Designing a nanobody against coenzyme PQQ synthesis protein D

The site on coenzyme PQQ synthesis protein D poses a problem of mixed chemistry. It is built mostly from strands, where aromatic and aliphatic side chains lie beside acidic ones. A binder has to cover the nonpolar surface while leaving charges, tyrosine hydroxyls and backbone groups with partners or access to water.

Target sequence: MITFSGENSHSCLVVAAKDQFACDLTAEEVVILDYKSGVYYGLTEVGARIWQLIQKPQKFADISAAIVEEYGVTPEVCDPDIVSLLEKMHTKGLIEVIDEASVEIAQP

Starting nanobody: QLQLVESGGGLVQAGGSMRLSCAASGSVRSILSGWHRQAPGKQRELVAAIILDKTHYDDSVKGRFTISRDNTKNTVYLQMNSLKVEDTAVYYCARVLDVRNVPEYWGQGTQVTVSS

Predicted complex (target, then binder):
Amino acid sequence: MITFSGENSHSCLVVAAKDQFACDLTAEEVVILDYKSGVYYGLTEVGARIWQLIQKPQKFADISAAIVEEYGVTPEVCDPDIVSLLEKMHTKGLIEVIDEASVEIAQP
Amino acid sequence: QLQLVESGGGLVQAGGSMRLSCAASGSVRSILSGWHRQAPGKQRELVAAIILDKTHYDDSVKGRFTISRDNTKNTVYLQMNSLKVEDTAVYYCARVLDVRNVPEYWGQGTQVTVSS
Repeated sequence: MITFSGENSHSCLVVAAKDQFACDLTAEEVVILDYKSGVYYGLTEVGARIWQLIQKPQKFADISAAIVEEYGVTPEVCDPDIVSLLEKMHTKGLIEVIDEASVEIAQP
Repeated sequence: QLQLVESGGGLVQAGGSMRLSCAASGSVRSILSGWHRQAPGKQRELVAAIILDKTHYDDSVKGRFTISRDNTKNTVYLQMNSLKVEDTAVYYCARVLDVRNVPEYWGQGTQVTVSS
């Protein structure tokens, strides 16, 4: 299984989960309503920008590169924070992670 | 800071109509407004939501309920038509004004009871 490890040995694709109602309030502010839970979420700054990028499937490397370019940071600084945010969003069901090397939904 | 007051609930026969209102006491900058409901013994569920000009409805109410707003009155409405006994619940409005405090504001709820 591919994880957000910071290692570039596998491609993983990150995309916003379906069944959400979201609104970009500004370039750096997003409000999300998850239909399933009825829970509202807010994202600001880099988090809002990452949400906007993953409205279509994105490789982690491409997310990192966009943040590096747009915010003038290095991958060594931003990648741990990007991983942490994506893991939190995944735990809350806001994103899907697609790993082409591992699709084992019902493995023994 | 912001107070939300729901009104318009009550008792109605199945097949009837009812309009709920959610008035806000302060300056209106609601980015997202939603109606939720909670039936006895069940979890609160989303009924309808409105952002700008976009609306979303739960499948169980689509075609029967309409969410709308009147910005001049700081009020969001839920028009409920063709009511069913299954629509019986306490209806809550919610508004999001600020991404830093989400969900930001909830009303106290208004009871809707649909009798057969």

All structures and binding outcomes here are computed predictions rather than measurements. Residues are numbered sequentially along each chain, not by an antibody scheme.

At the start, the binder's CDR2 loop lies over target F21, C23 and Y35, while CDR1 meets target L25, V31 and Y40. CDR3 and framework residues H36 and W106 also gather around target Y40. Each variant is compared with the baseline, the best design up to that point, and its changes carry forward only if it improves on that design.

1. Predicted affinity with V99->Y: a decline from the baseline. In CDR3, the valine rests against target L25, E29, V31 and T44. The variant cannot be placed reliably, so its contacts are unknown, but a large phenolic ring plausibly fits this patch less well than a compact branched side chain.

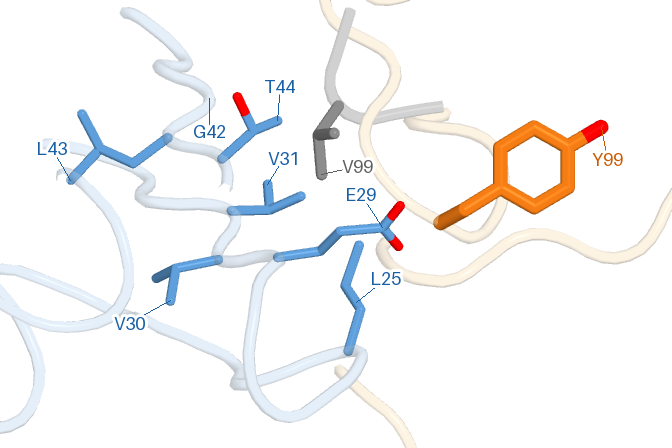
V99->Y laid onto the earlier pose near target L25, E29, V31 and T44, with the old side chain gray, the new one orange and target residues blue. Throughout, dashed lines are the polar contacts of just the one model drawn; the text follows the consensus of the predictions, so the two can differ.

2. If H56->F and V99->N are introduced, binding is expected to suffer. In CDR2, H56 touches target F21 and hydrogen-bonds to target Y35. Phenylalanine cannot make that bond, and asparagine puts a polar amide in place of valine's nonpolar surface. With no trustworthy pose, either change could be responsible.

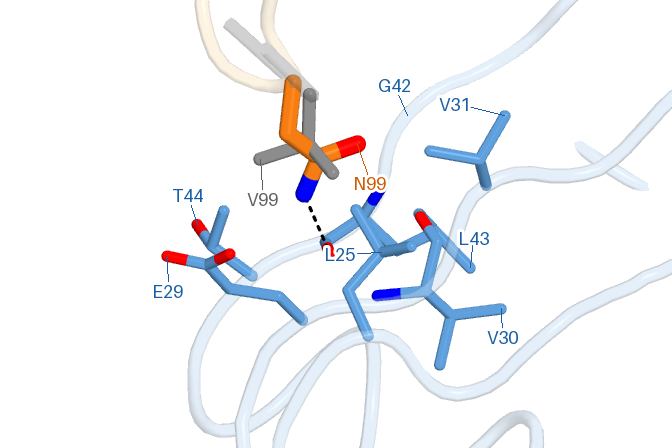
V99->N beside target L25, E29, V31 and T44.

3. Under A49->L, modelled binding is about the same, so alanine stays. This CDR2 position keeps target F21 and now reaches Y40 too. However, binder H36, K54 and H56 lose their respective contacts with target G38, F21 and Y35, which may cancel the gain.

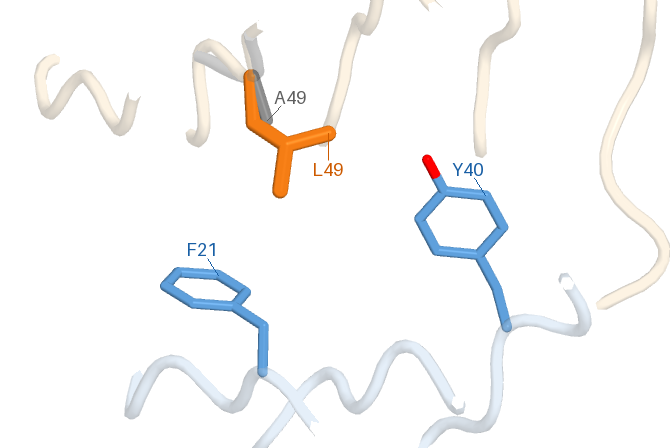
A49->L near target F21 and Y40, with the old binder laid onto the new pose.

4. Predicted affinity with I51->A: an improvement, making this the baseline. Both side chains meet target F21 and C23 from CDR2, and binder L32 now reaches F21 as well. Trimming the branched side chain probably lets neighboring residues settle against the target's ring.

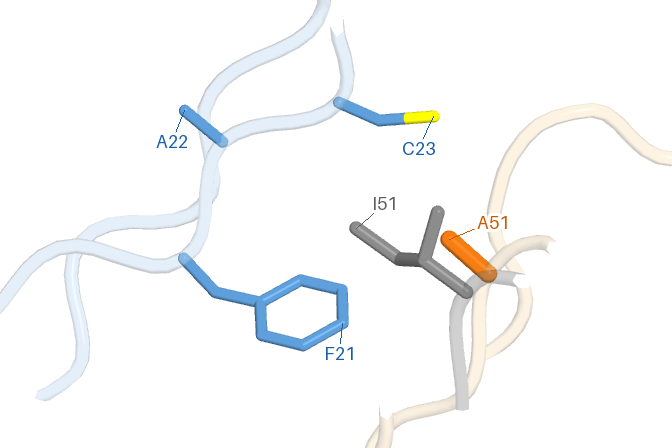
I51->A beside target F21, A22 and C23.

5. If I50->W, T55->F and V102->F are introduced, the prediction is weaker binding. CDR2 positions 50 and 55 only graze target F21, before and after. In CDR3, F102 covers the same target Y40, Y41 and G42 as valine. Although binder L52 gains target L25, the rings find no new partners, and the contacts leave the decline unexplained.

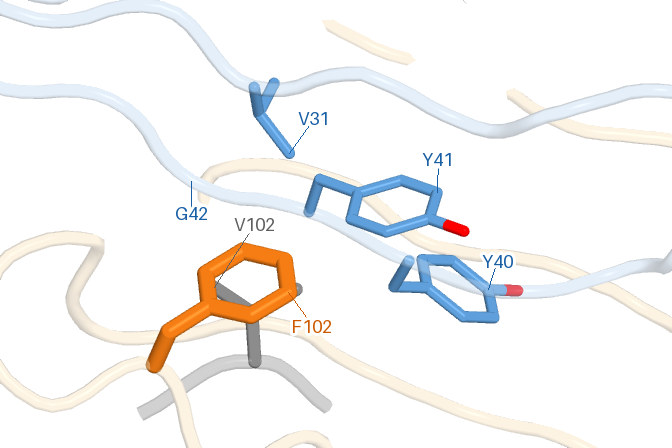
V102->F beside target V31, Y40, Y41 and G42.

6. Under G34->D, computed binding is far worse. The CDR1 glycine scarcely meets target Y40, whereas aspartate presses against it and forms a hydrogen bond. Meanwhile binder H36 and A94 stop packing against Y40, and binder I31 loses target V31. The new bond apparently cannot repay the cost of crowding a charged group into this space.

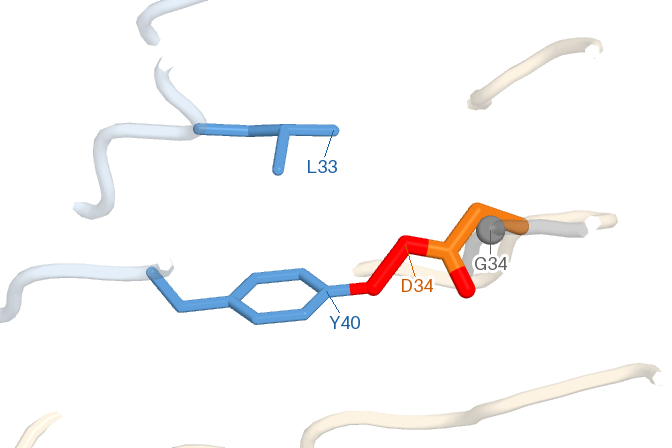
G34->D beside target L33 and Y40.

7. Predicted affinity with A49->W and V99->F: a steep decline. A49 sits against target F21, and V99 against target L25, E29, V31 and T44. No dependable pose emerges for the variant. Excess bulk at either position is a reasonable guess, but the two changes cannot be separated.

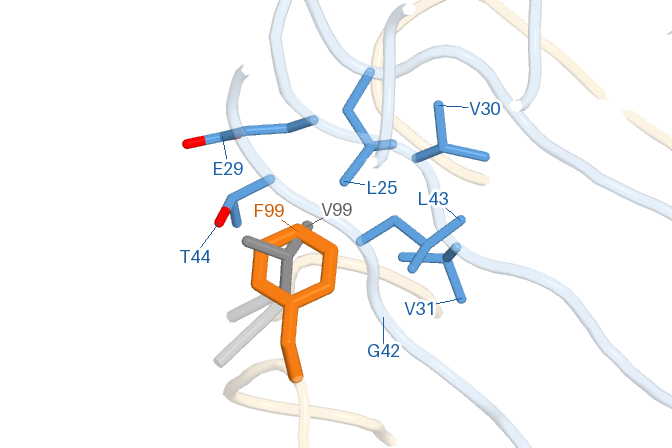
V99->F near target L25, E29, V31 and T44.

8. If L52->Q and V102->T are introduced, binding is expected to improve, and both join the baseline. In CDR2, L52 touches target C23, while binder V102 covers target Y40, Y41 and G42. Neither replacement holds a consistent contact here. Binder I31 and L32 also lose target V31, and binder K54 loses its hydrogen bond to the backbone of target A22. These losses do not explain the gain, though polar side chains may suit partly exposed positions.

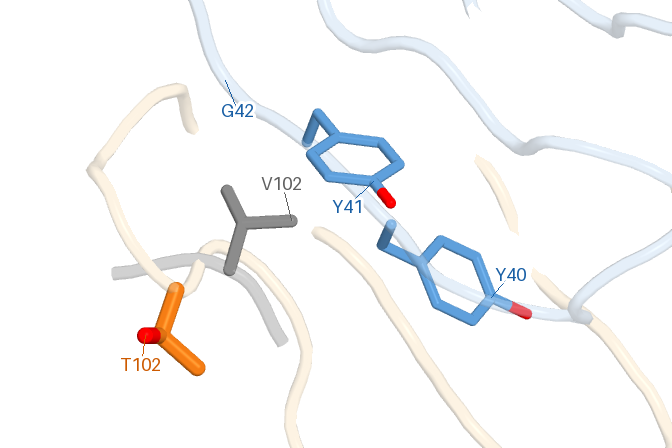
V102->T near target Y40, Y41 and G42.

9. Under A51->M, V99->K and P103->Y, predicted binding is essentially unaffected, and the baseline stands. Methionine extends from target F21 to A22 and C23. Lysine gives up valine's whole patch, while CDR3 position 103 trades target Y40 and Y41 for V31 and G42. Binder H56 gains target F21, and binder R100 forms a salt bridge with target E29. Such gains may offset the loss of valine.

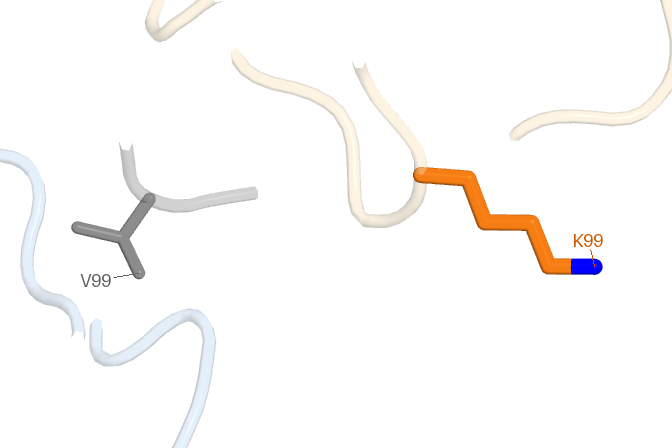
V99->K with the old binder laid onto the new pose and no target residue near enough to draw.

10. Predicted affinity with A51->F and E104->V: a decline. Phenylalanine spreads beyond target F21 to C23, D24 and L25, and CDR3 position 104 keeps target Y40. Binder R100 gains target T44, but binder I31 loses target C23 and binder P103 leaves target Y40 and Y41. The ring may win contacts at its neighbors' expense, although the valine could also be at fault.

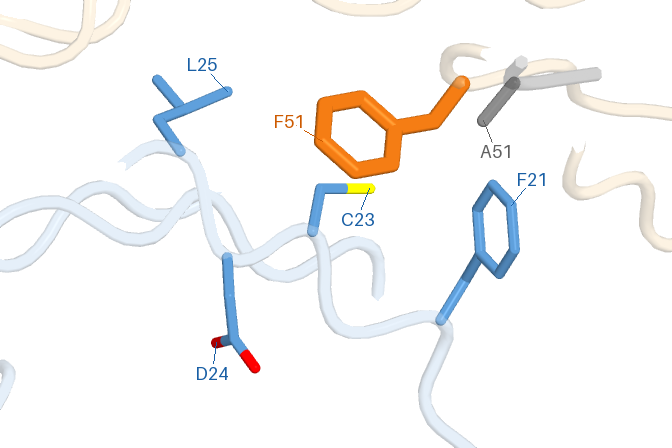
A51->F beside target F21, C23, D24 and L25.

11. If L32->Y and D98->V are introduced, the modelled verdict is severe impairment. L32 in CDR1 lies against target F21 and Y40, while D98 in CDR3 just brushes target V31. The variant's placement is uncertain. Burying a hydroxyl could be costly, as could removing an aspartate that may help shape the loop.

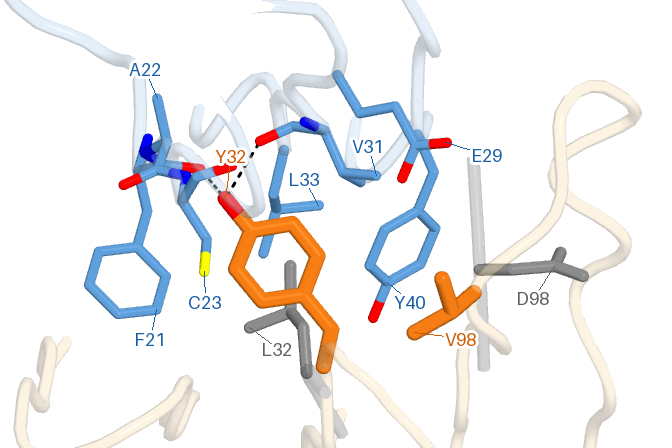
L32->Y and D98->V near target F21, C23, E29, V31, L33 and Y40.

12. Under A51->I, Q52->R and E104->P, predicted binding is worse. Isoleucine adds target C23 and V31 to F21, and proline keeps target Y40. Unlike glutamine, arginine lies against target C23 and L25 and hydrogen-bonds to the backbone of D24 and L25. Despite further gains nearby, binder I31, L32 and V96 lose target C23, F21 and V31, respectively. The L32 loss reverses the gain in variant 4, suggesting that isoleucine again gets in the way.

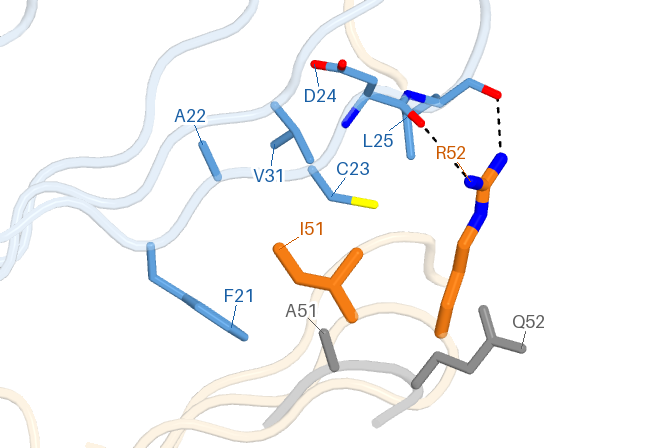
A51->I and Q52->R beside target F21, C23, D24, L25 and V31.

13. Predicted affinity with D98->I and E104->D: a large decline. Position 98 goes from skimming target V31 to no lasting contact, and the shorter acid at 104 still meets target Y40. Binder V99 loses target E29, and binder P103 loses target Y40 and Y41. As in variant 11, replacing D98 with a nonpolar residue may disturb CDR3, though neither variant isolates that change.

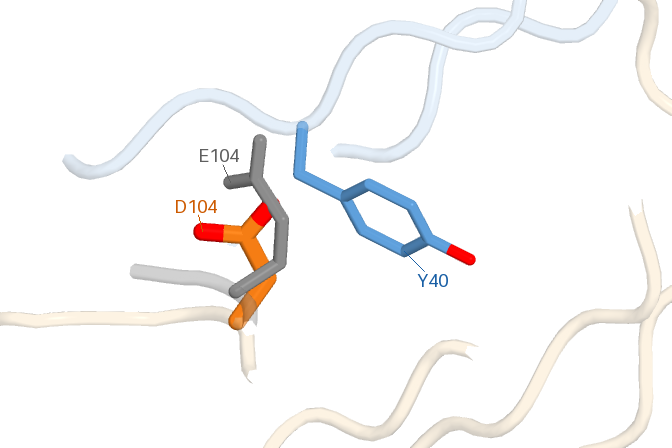
E104->D beside target Y40.

14. If H56->W, V99->Y and E104->V are introduced, binding is expected to weaken. Positions 56 and 104 keep target Y35 and Y40, respectively, but tyrosine abandons valine's patch and only skims target E29. Binder N101 gains a backbone hydrogen bond to E29, while binder P103 leaves target Y40 and Y41. A poor fit for tyrosine would agree with variant 1.

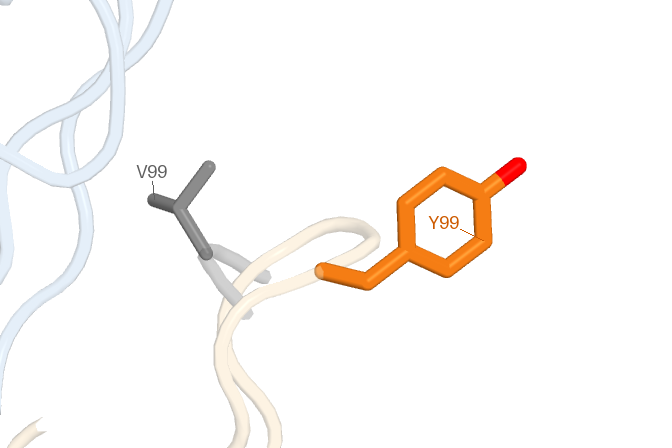
V99->Y with the old binder laid onto the new pose and no target residue within drawing range.

15. Under L32->F, P103->E and E104->P, predicted binding is better, and all three enter the baseline. Phenylalanine keeps target F21 and Y40 and adds C23, V31 and L33. Glutamate at 103 lets go of target Y40 and Y41, while proline at 104 retains Y40. Binder I31 gains target V31, and binder A51 and Q52 gain target C23. Binder A94 and W106 lose target Y40, and binder V96 loses target V31. A nonpolar ring spanning the site's hydrophobic center is an attractive explanation, but moving the proline may matter too.

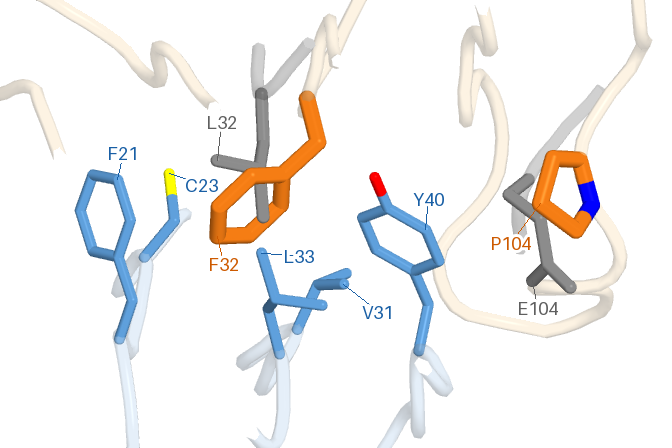
L32->F and E104->P beside target F21, C23, V31, L33 and Y40.

16. Predicted affinity with A51->I and R100->T: a sharp decline. In CDR3, R100 pairs with the charge of target E29 and rests on T44, whereas threonine loses the salt bridge and hardly reaches T44. Isoleucine adds target L25 and V31, yet binder I31 and F32 lose target C23, and binder Q52 loses a hydrogen bond to the backbone of target D24. Both crowding and lost charge pairing may contribute.

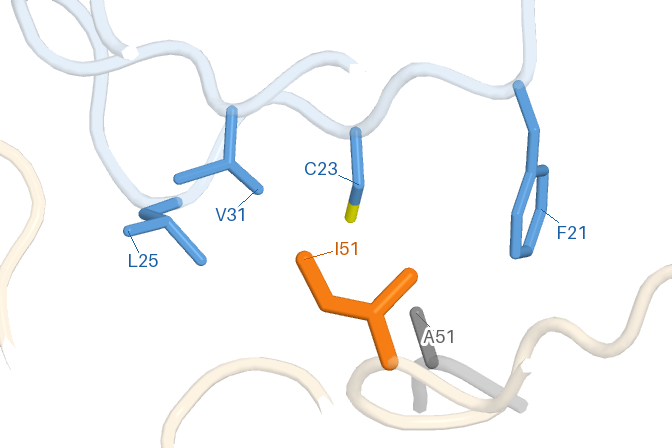
A51->I beside target F21, C23, L25 and V31.

The best design overall is variant 15, which carries L32->F, I51->A, L52->Q, V102->T, P103->E and E104->P. It is predicted to bind far better than the starting nanobody, and its interface is modelled with confidence.

Final sequence: QLQLVESGGGLVQAGGSMRLSCAASGSVRSIFSGWHRQAPGKQRELVAAIAQDKTHYDDSVKGRFTISRDNTKNTVYLQMNSLKVEDTAVYYCARVLDVRNTEPYWGQGTQVTVSS

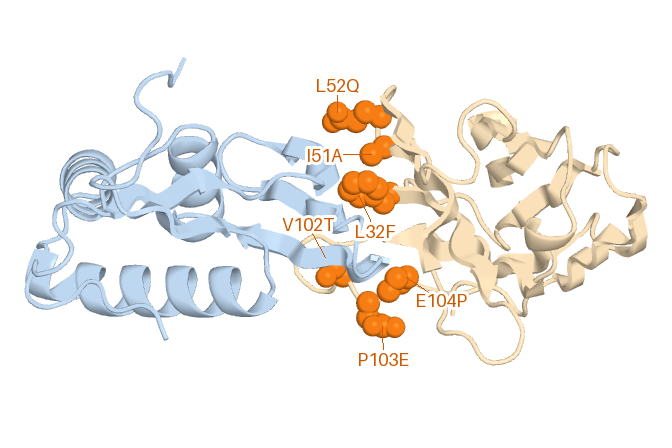
The final complex, with the target pale blue, the binder pale orange and side chains that differ from the start as orange spheres.

The predictions favor close nonpolar coverage of target F21, C23, V31, L33 and Y40. Binder F32 spans this surface, with a small alanine at 51 nearby and glycine at 34 apparently leaving room for target Y40. Compact V99 suits the patch around target V31 and T44, and binder P104 rests on target Y40.

Around this center, the favored design supplies polar partners. Binder H36 and H56 hydrogen-bond to target Y40 and Y35, and binder R100 pairs with target E29. In the final model, binder Q52 and T102 bond to the backbone of target D24 and Y40, although neither does so when first introduced.

The predictions argue most directly against aspartate at binder position 34, isoleucine at 51 and tyrosine at 99. Combined changes suggest caution about making D98 nonpolar, replacing R100 or adding rings that reach no new surface. A side chain's extra contacts are best weighed against those its neighbors give up.